The target was a GIY-YIG domain-containing protein from Firmicutes bacterium HGW-Firmicutes-9.

Target sequence: MKPQNKKDLITAYKQRAQIGGIYAVTNTQTGKSLVLASADIGGIRKRYEFSVLTGGCFHPKLQQDANQFGSGAFSFAVLEEMEKKATQTDREFMDDLEVLLSLWLEKYDPATLY

Starting antibody Fv, with heavy (HC) and light (LC) chains each numbered sequentially: VH: QVQLQESGAEVMKPGASVKISCKATGYVSPESYIEWVKQRPGHGLEWIGEISNPDGEAYYNEKFKGKATFTADTSSNTAYMQLSSLTSEDSAVYYCARRDFLGHYWGQGTTLTVSS VL: DIELTQSPATLSVTPGDSVSLSCRASQSVKNKLHWYQQKSHESPRLLIKYTNLRQSGIPSRFSGSGSGTDFTLSINSVETEDFGMYFCQQTLGDSSTFGGGTKLEIK

A model of the two together, with the target as the first chain:
């Protein structure tokens, strides 16, 4: 049953885990943090690593400090991961991540956030 | 900051079609939703629907199925809404709104006038 | 479709008063209820998301509460810049609706 087996393989591939989460990029010189969510935490980590490799700026909110302290002055940390359930739409997953991000932001002194 | 710029006001004849654009400038997050909202005097806000990034999935209010069609061009950070078979009931201000993890932003509104 | 009924239609108050605006859903929307302010000739502005989470930059005098079908936006000590229209929105599932709005006006 080639069509049935091929459909099963495609379904399994589409159902593999998607891992989002909350991350922080912290200026190690000042202690200020940029705290954000992503639906693809592995992808955002790679994007951060590329910015360090190329001497670029990861995010516009960091640009002034990247200019002052250098692009290597920041660190990247994953604060919490969240797996997208197979039953969730992308909007439902983004909703959950947005709530989680808001809860993490409440833990920070606003003066220490970008 | 993300800023949303909608296309300019339109004056159209009944039966025509129009395409309204919503361009995001500034930093644009890869994960976002674009909503489209209609506002007529005395009718409040009506949700037309939304289109997700990056998947391009669109969801429509039942009242606007067949009336509105959403597309997006991720390379130019521009979303579009086409309204077909225009009638005077389509005269309104149309807003786009972008939601991402940085915030919730609204365009300035596009005024559409359908004159009979 | 999920209907949202806002009440009252109009609130007339003096600056400094505290007010509550109601949004009632025809069926449960869980926590997926959001509040917007729209001043004359302006685009709407998000105030409260997911029932009770204040959007960044929104003054602490705004708060939200409720669950399921009954939701409240509270404004402690109304300021002159707070006058305008207030709308609730539900985003349960793959569709959304707005309430009819409450006008907050100066007495």
């Amino acid at each position: 049953m080639k069509p049935q087996n091929k459909k099963d393989l495609i379904t399994a591939y589409k159902q593999r885990a998607q891992i989002g989460g909350i991350y922080a990029v912290t200026n190690t010189q000042t202690g200020k943090s940029l705290v954000l969510a992503s639906a693809d935490i592995g992808g955002i980590r790679k994007r951060y690593e590329f910015s360090v490799l190329t001497g670029g700026c990861f995010h516009p909110k960091l640009q002034q400090d990247a200019n002052q302290f250098g692009s290597g002055a920041f660190s990247f940390a994953v604060l919490e991961e969240m797996e997208k359930k197979a039953t969730q739409t992308d909007r439902e997953f983004m909703d959950d991540l947005e709530v989680l991000l808001s809860l993490w932001l409440e833990k920070y002194d606003p003066a220490t956030l970008y | 900051q993300v800023q949303l710029q909608e296309s300019g006001a339109e004056v159209m004849k009944p039966g025509a079609s129009v395409k309204i654009s919503c361009k995001a400038t500034g930093y644009v997050s890869p994960e976002s939703y674009i909503e489209w909202v209609k506002q007529r005097p005395g009718h409040g806000l009506e949700w037309i629907g939304e289109i997700s990034n990056p998947d391009g999935e669109a969801y429509y209010n039942e009242k606007f199925k067949g009336k509105a069609t959403f597309t997006a061009d991720t390379s130019s950070n521009t979303a579009y809404m086409q309204l077909s078979s225009l009638t005077s009931e389509d005269s309104a201000v149309y807003y786009c709104a972008r939601r991402d993890f940085l915030g919730h932003y609204w365009g300035q509104g596009t005024t559409l006038t359908v004159s009979s | 479709d999920i209907e949202l009924t806002q009440s009252p239609a109009t609130l007339s108050v003096t600056p400094g008063d505290s007010v509550s605006l109601s949004c009632r859903a025809s069926q449960s929307v869980k926590n997926k209820l959001h509040w917007y302010q729209q001043k004359s000739h302006e685009s709407p502005r998000l105030l409260i998301k997911y029932t009770n989470l204040r959007q960044s930059g929104i003054p602490s005098r705004f708060s939200g509460s409720g669950s399921g079908t009954d939701f409240t936006l509270s404004i402690n000590s109304v300021e002159t810049e707070d006058f305008g229209m207030y709308f609730c929105q539900q985003t349960l599932g793959d569709s959304s609706t707005f309430g009819g709005g409450t006008k907050l006006e100066i007495k």

All structures and binding outcomes described here were computed, not measured.

## Trial 1

When HC S32Y/Y33Q/F101L/L102E was put into the binder, predicted affinity rose, and this became the working design. In CDR-H3, HC E102 kept the leucine's contact with target L36 and added a hydrogen bond to target H59, a plausible source of the gain, though no mutation was tested alone. HC L101 lost contact with target E98, and HC Q33 gave up target M94 and a hydrogen bond to the target R91 backbone. HC position 32 still only grazed the target.

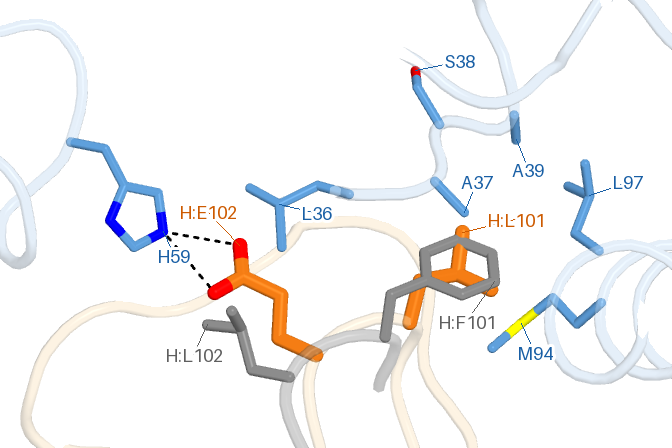
HC F101L/L102E near target L36, H59, M94 and L97, with old side chains gray, new ones orange and target residues blue. Only one of the repeated predictions is pictured each time, with dashes for its possible hydrogen bonds; the discussion ignores those that don't recur across predictions.

## Trial 2

Following LC T91S/S95T, the binder was predicted to bind about as strongly as before, so the working design stayed. These conservative CDR-L3 swaps let the backbones of LC S91 and LC D94 hydrogen-bond to target R91, with no evident benefit.

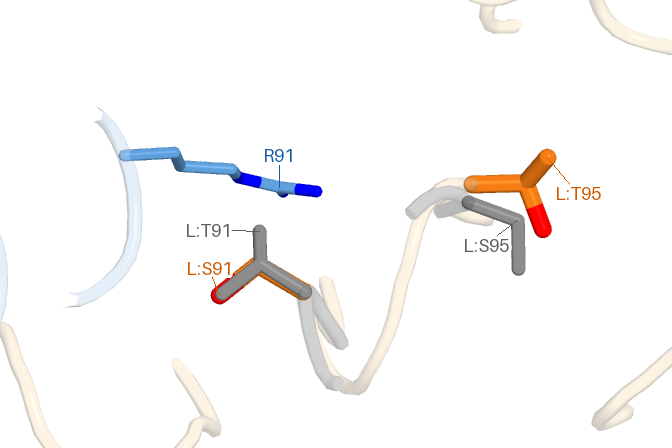
LC T91S/S95T beside target R91.

## Trial 3

Modelled binding for HC Y32S with LC D94G was likely equal to that of the working design, and neither was kept. HC S32 lost a marginal contact with target M94, while LC G94 gained a backbone hydrogen bond to target R91. Neither replaced side chain seemed important.

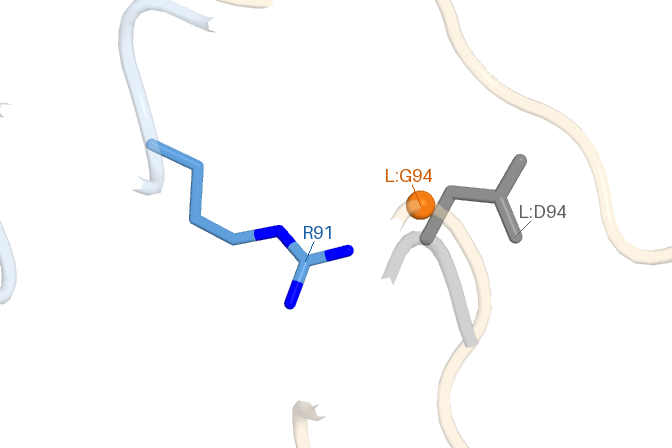
LC D94G beside target R91.

## Trial 4

For HC Y27A/Q33W/L101K with LC T91Q, the predicted result was a large loss. The variant could not be placed reliably on the target, so its contacts were unknown. Previously, HC Y27 had touched target R47, H59 and P60, and HC L101 had rested against target A37, S38, M94 and L97. A lysine charge on that mostly nonpolar patch may have been costly.

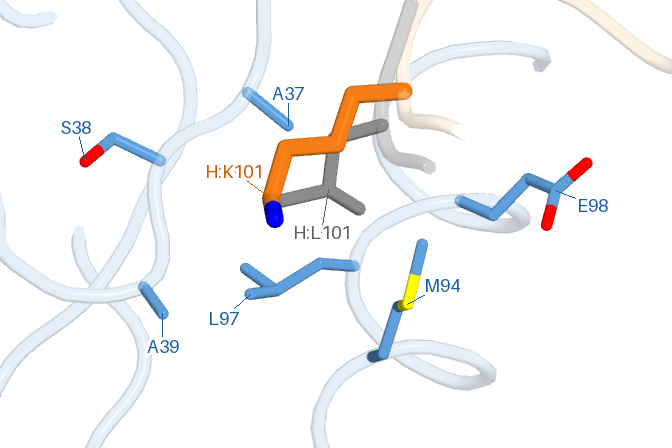
HC L101K with target A37, S38, M94 and L97.

## Trial 5

HC L101G with LC K49R was modelled next, and it appeared to impair binding severely. Glycine made a backbone hydrogen bond with target A37 but had no side chain to cover the nonpolar patch. In the framework, LC R49 preserved the salt bridge to target E98, making the missing leucine the likelier cause.

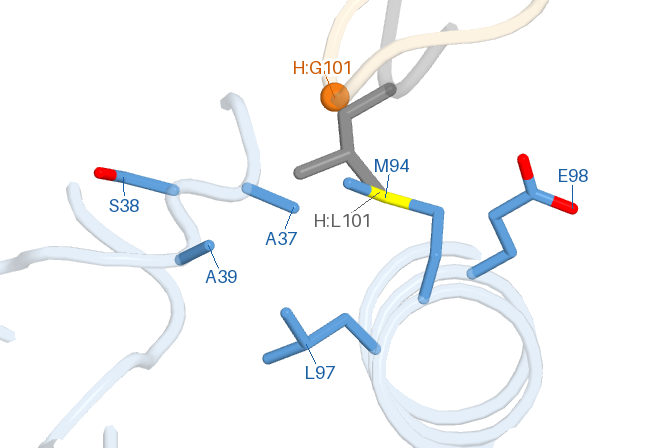
HC L101G near target A37, M94, L97 and E98.

## Trial 6

With HC E50P/Y59V in the binder, predicted affinity fell. Proline removed the salt bridge from HC E50, in CDR-H2, to target R91, while HC position 59 had no stable contact before or after. The lost charge pair probably mattered, although proline could also have strained the backbone.

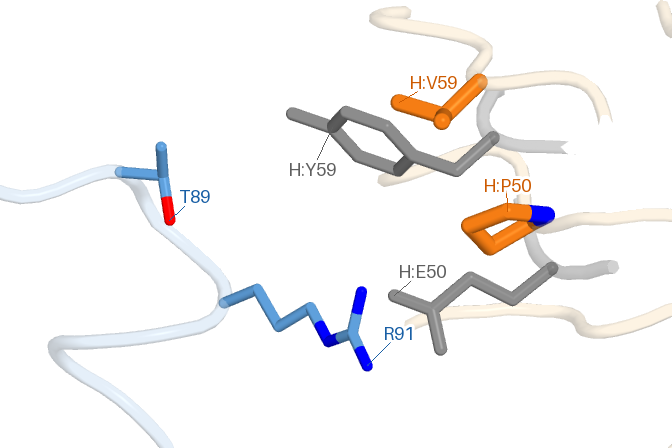
HC E50P/Y59V near target T89 and R91.

## Trial 7

After HC E50T/R99T, the binder was expected to bind more weakly. The bridge to target R91 disappeared again, as did those from HC R99, in CDR-H3, to target D95 and E98. Short, neutral threonines apparently could not replace these charged side chains.

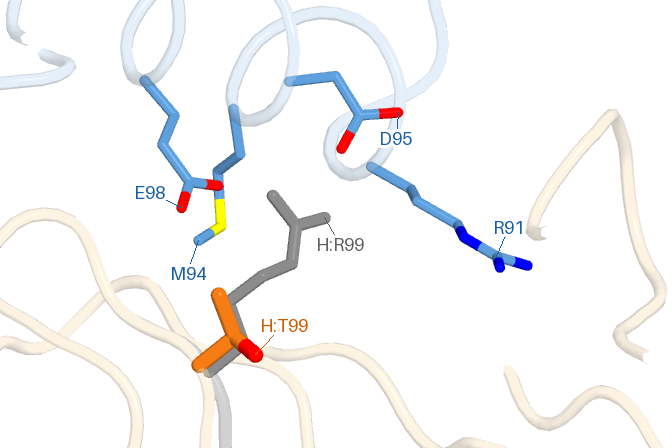
HC R99T near target R91, M94, D95 and E98.

## Trial 8

Computed binding for HC P54E with LC D94N was likely better than that of the working design, and both were carried forward. Unlike the proline, HC E54 reached target D90, though this brought two negative charges together. Nearby HC S52 gained a hydrogen bond to that aspartate, perhaps because CDR-H2 could settle differently without proline. LC position 94 still only brushed target R91, and the contacts explained the gain only partly.

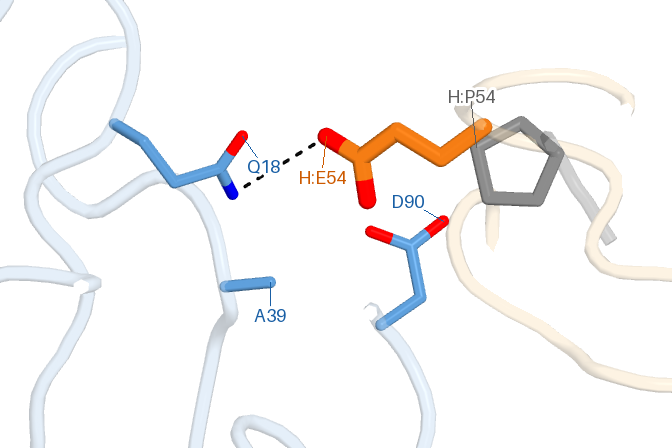
HC P54E near target Q18, A39 and D90.

## Trial 9

For HC S52F/L101A, the prediction was a loss relative to the working design. HC F52 traded the hydrogen bond to target D90 for wider packing that included target R91 and M94. HC A101 reached only target A37, leaving most of the nonpolar patch. Either change could have been responsible.

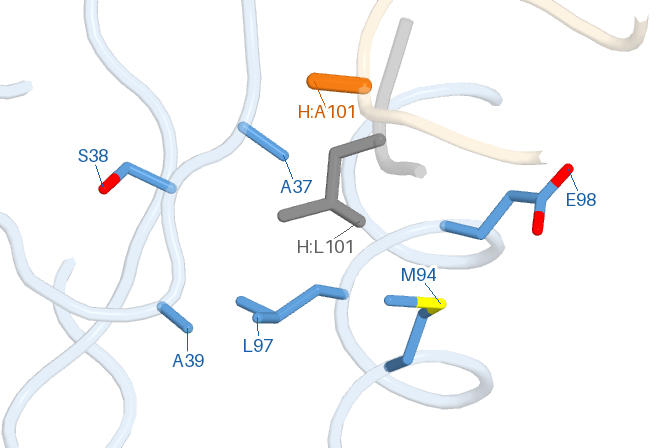
HC L101A near target A37, S38, M94 and L97.

## Trial 10

In the model, HC L101F with LC L53I appeared to enhance binding, and both entered the working design. The restored phenylalanine covered the leucine's patch and extended to target E98, while HC E31 gained hydrogen bonds to target S38 and the A39 backbone. In CDR-L2, LC I53 touched target V99 and S102 just as leucine had, so fuller packing by the aromatic ring was the more apparent explanation, though it was not isolated.

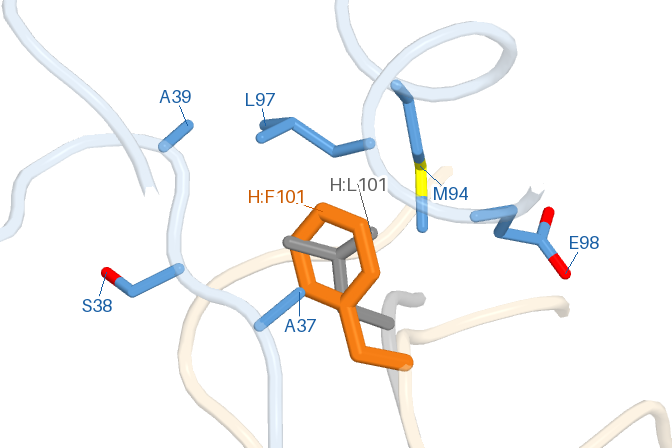
HC L101F near target A37, S38, M94, L97 and E98.

## Trial 11

When HC Y27R/D55E/F101P and LC Y50N were introduced, predicted affinity fell sharply. HC P101 retained only target A37 and M94, and HC R27 placed a positive charge near target R47. LC Y50 had hydrogen-bonded to target D95 and E98 and lain against target V99, whereas asparagine scarcely reached the aspartate. Several penalties probably added up.

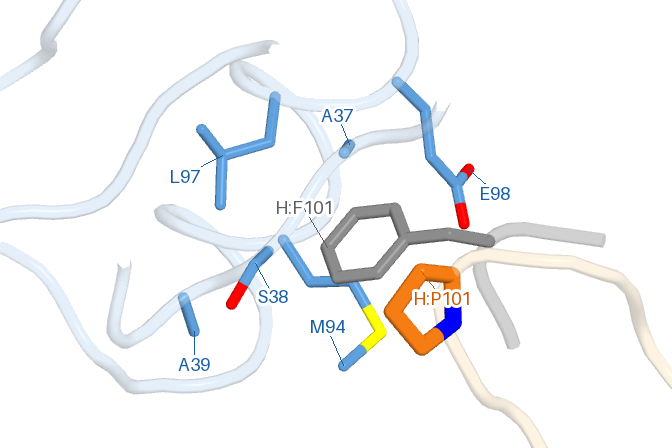
HC F101P near target A37, M94, L97 and E98.

## Trial 12

Following HC Y27F/Y59H/F101N with LC S96R, the binder was predicted to bind far more weakly. Polar HC N101 hydrogen-bonded to the target A37 backbone but abandoned the rest of the patch. HC F27 lost hold of target H59 and P60, and LC R96 pressed a like charge against target R91. As with glycine in trial 5, a backbone hydrogen bond seemed a poor substitute for packing.

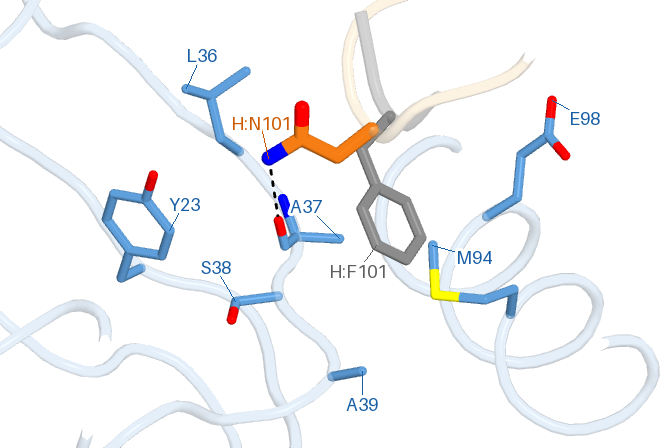
HC F101N near target L36, A37, M94 and E98.

## Trial 13

Predicted binding for HC Q33T/E54L was about level with the working design, which was retained. HC L54 replaced a repulsive pairing with packing against target A39, D90 and M94. However, HC T33 lost the glutamine's packing and its hydrogen bond to the target D90 backbone, and HC S52 and HC R99 also lost hydrogen bonds. Gains and losses may have cancelled.

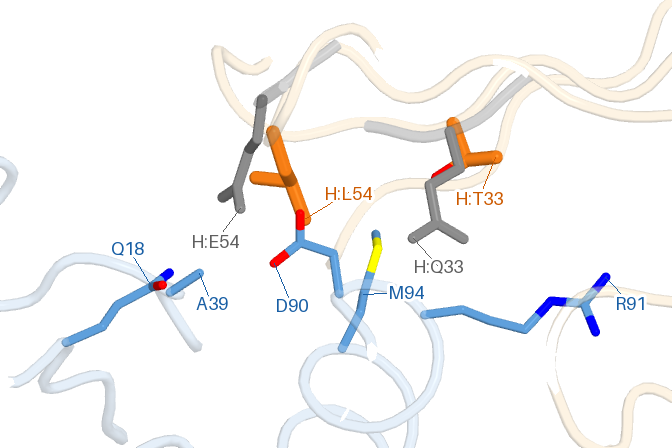
HC Q33T/E54L near target A39, D90, R91 and M94.

## Trial 14

For HC Q33T with LC T91S, the computed result was parity, and neither was adopted. LC S91 kept the backbone hydrogen bond to target R91, while the heavy chain suffered the same losses as in trial 13. Since binding held without HC L54, those contacts were probably worth little.

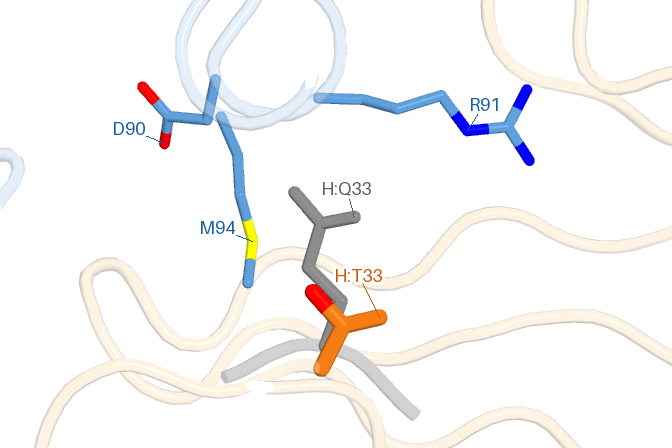
HC Q33T near target D90, R91 and M94.

## Trial 15

Modelling HC E31L/R99H/F101L with LC S95D suggested impaired binding. HC L31 could not make the glutamate's hydrogen bonds to target S38, A39 and D40. HC H99 offered a hydrogen bond to target E98 in place of salt bridges to target D95 and E98, and HC L101 no longer reached that glutamate. LC D95 kept its backbone bond to target R91. The lost polar contacts plausibly contributed to the decline.

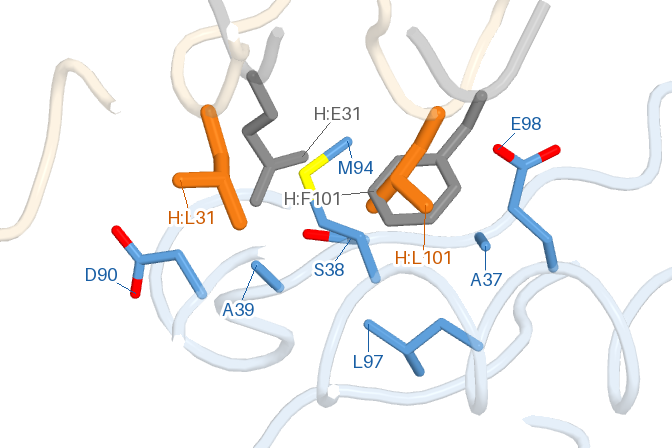
HC E31L/F101L near target S38, A39, D90, M94 and E98.

## Trial 16

With HC E54L and LC T91S in place, predicted affinity held, and the working design was unchanged. Leucine removed the like charge beside target D90, and LC S91 preserved the backbone bond to target R91, but HC S52 and HC R99 again lost hydrogen bonds. As in trial 13, relieving the repulsion brought no net advantage.

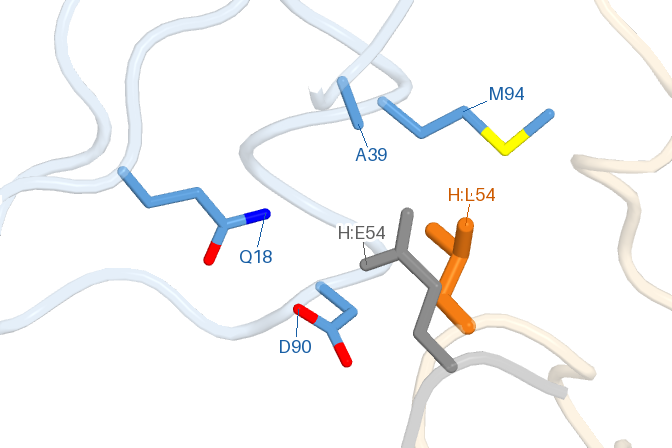
HC E54L near target Q18, A39, D90 and M94.

## Trial 17

After HC R99N/F101L, the binder was expected to bind much more weakly. HC N99 lost the salt bridges to target D95 and E98 and the hydrogen bond to the target R91 backbone, while HC E31 lost bonds to target S38 and A39. HC L101 touched the same residues as phenylalanine and had served in earlier working designs, so losing the arginine was probably the larger cost.

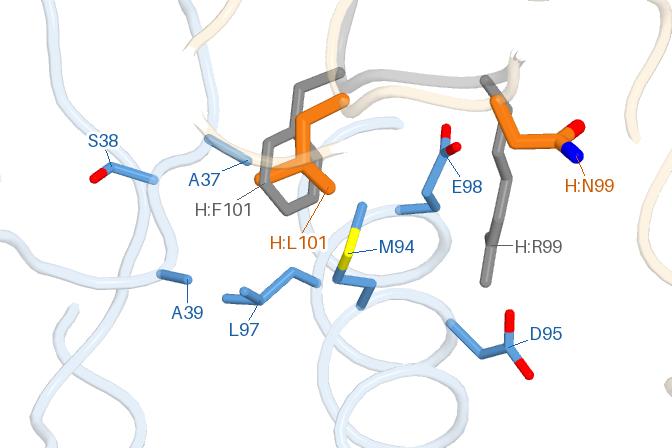
HC R99N/F101L near target A37, M94, D95, L97 and E98.

## What the predictions favored

The best design overall came from trial 10 and was predicted to bind far better than the start, with a confidently modelled interface. It carried HC S32Y/Y33Q/P54E/L102E and LC L53I/D94N.

Final sequence: VH: QVQLQESGAEVMKPGASVKISCKATGYVSPEYQIEWVKQRPGHGLEWIGEISNEDGEAYYNEKFKGKATFTADTSSNTAYMQLSSLTSEDSAVYYCARRDFEGHYWGQGTTLTVSS VL: DIELTQSPATLSVTPGDSVSLSCRASQSVKNKLHWYQQKSHESPRLLIKYTNIRQSGIPSRFSGSGSGTDFTLSINSVETEDFGMYFCQQTLGNSSTFGGGTKLEIK

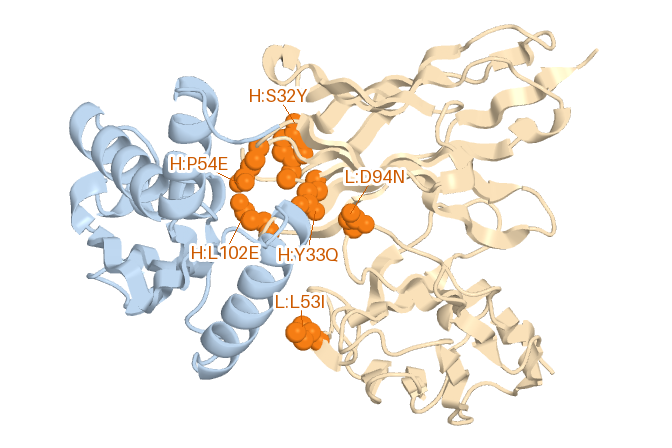
The whole final complex, with the target pale blue, the binder pale orange and side chains that differ from the start as orange spheres.

Because mutations always came in groups, preferences at single positions remained inferences. The predictions favored a large hydrophobic side chain at HC 101, with phenylalanine in the best design and leucine workable, against target A37, S38, M94 and L97. Around it, they favored charges complementary to the target helix: arginine at HC 99 for target D95 and E98, and glutamate at HC 50 for target R91. LC K32, LC K49 and LC Y50 engaged the same acidic pair, with LC I53 packing alongside. Glutamates at HC 31 and HC 102 supplied hydrogen bonds to target S38 and H59, respectively, HC S52 bonded to target D90, and HC Y27 lay against target H59 and P60.

The predictions tolerated some variation at HC 32, 33 and 54 and at LC 91, 94 and 95. They disfavored designs that put a small, polar or charged residue or proline at HC 101, removed the charge at HC 50 or HC 99, or brought arginine next to target R47 or R91.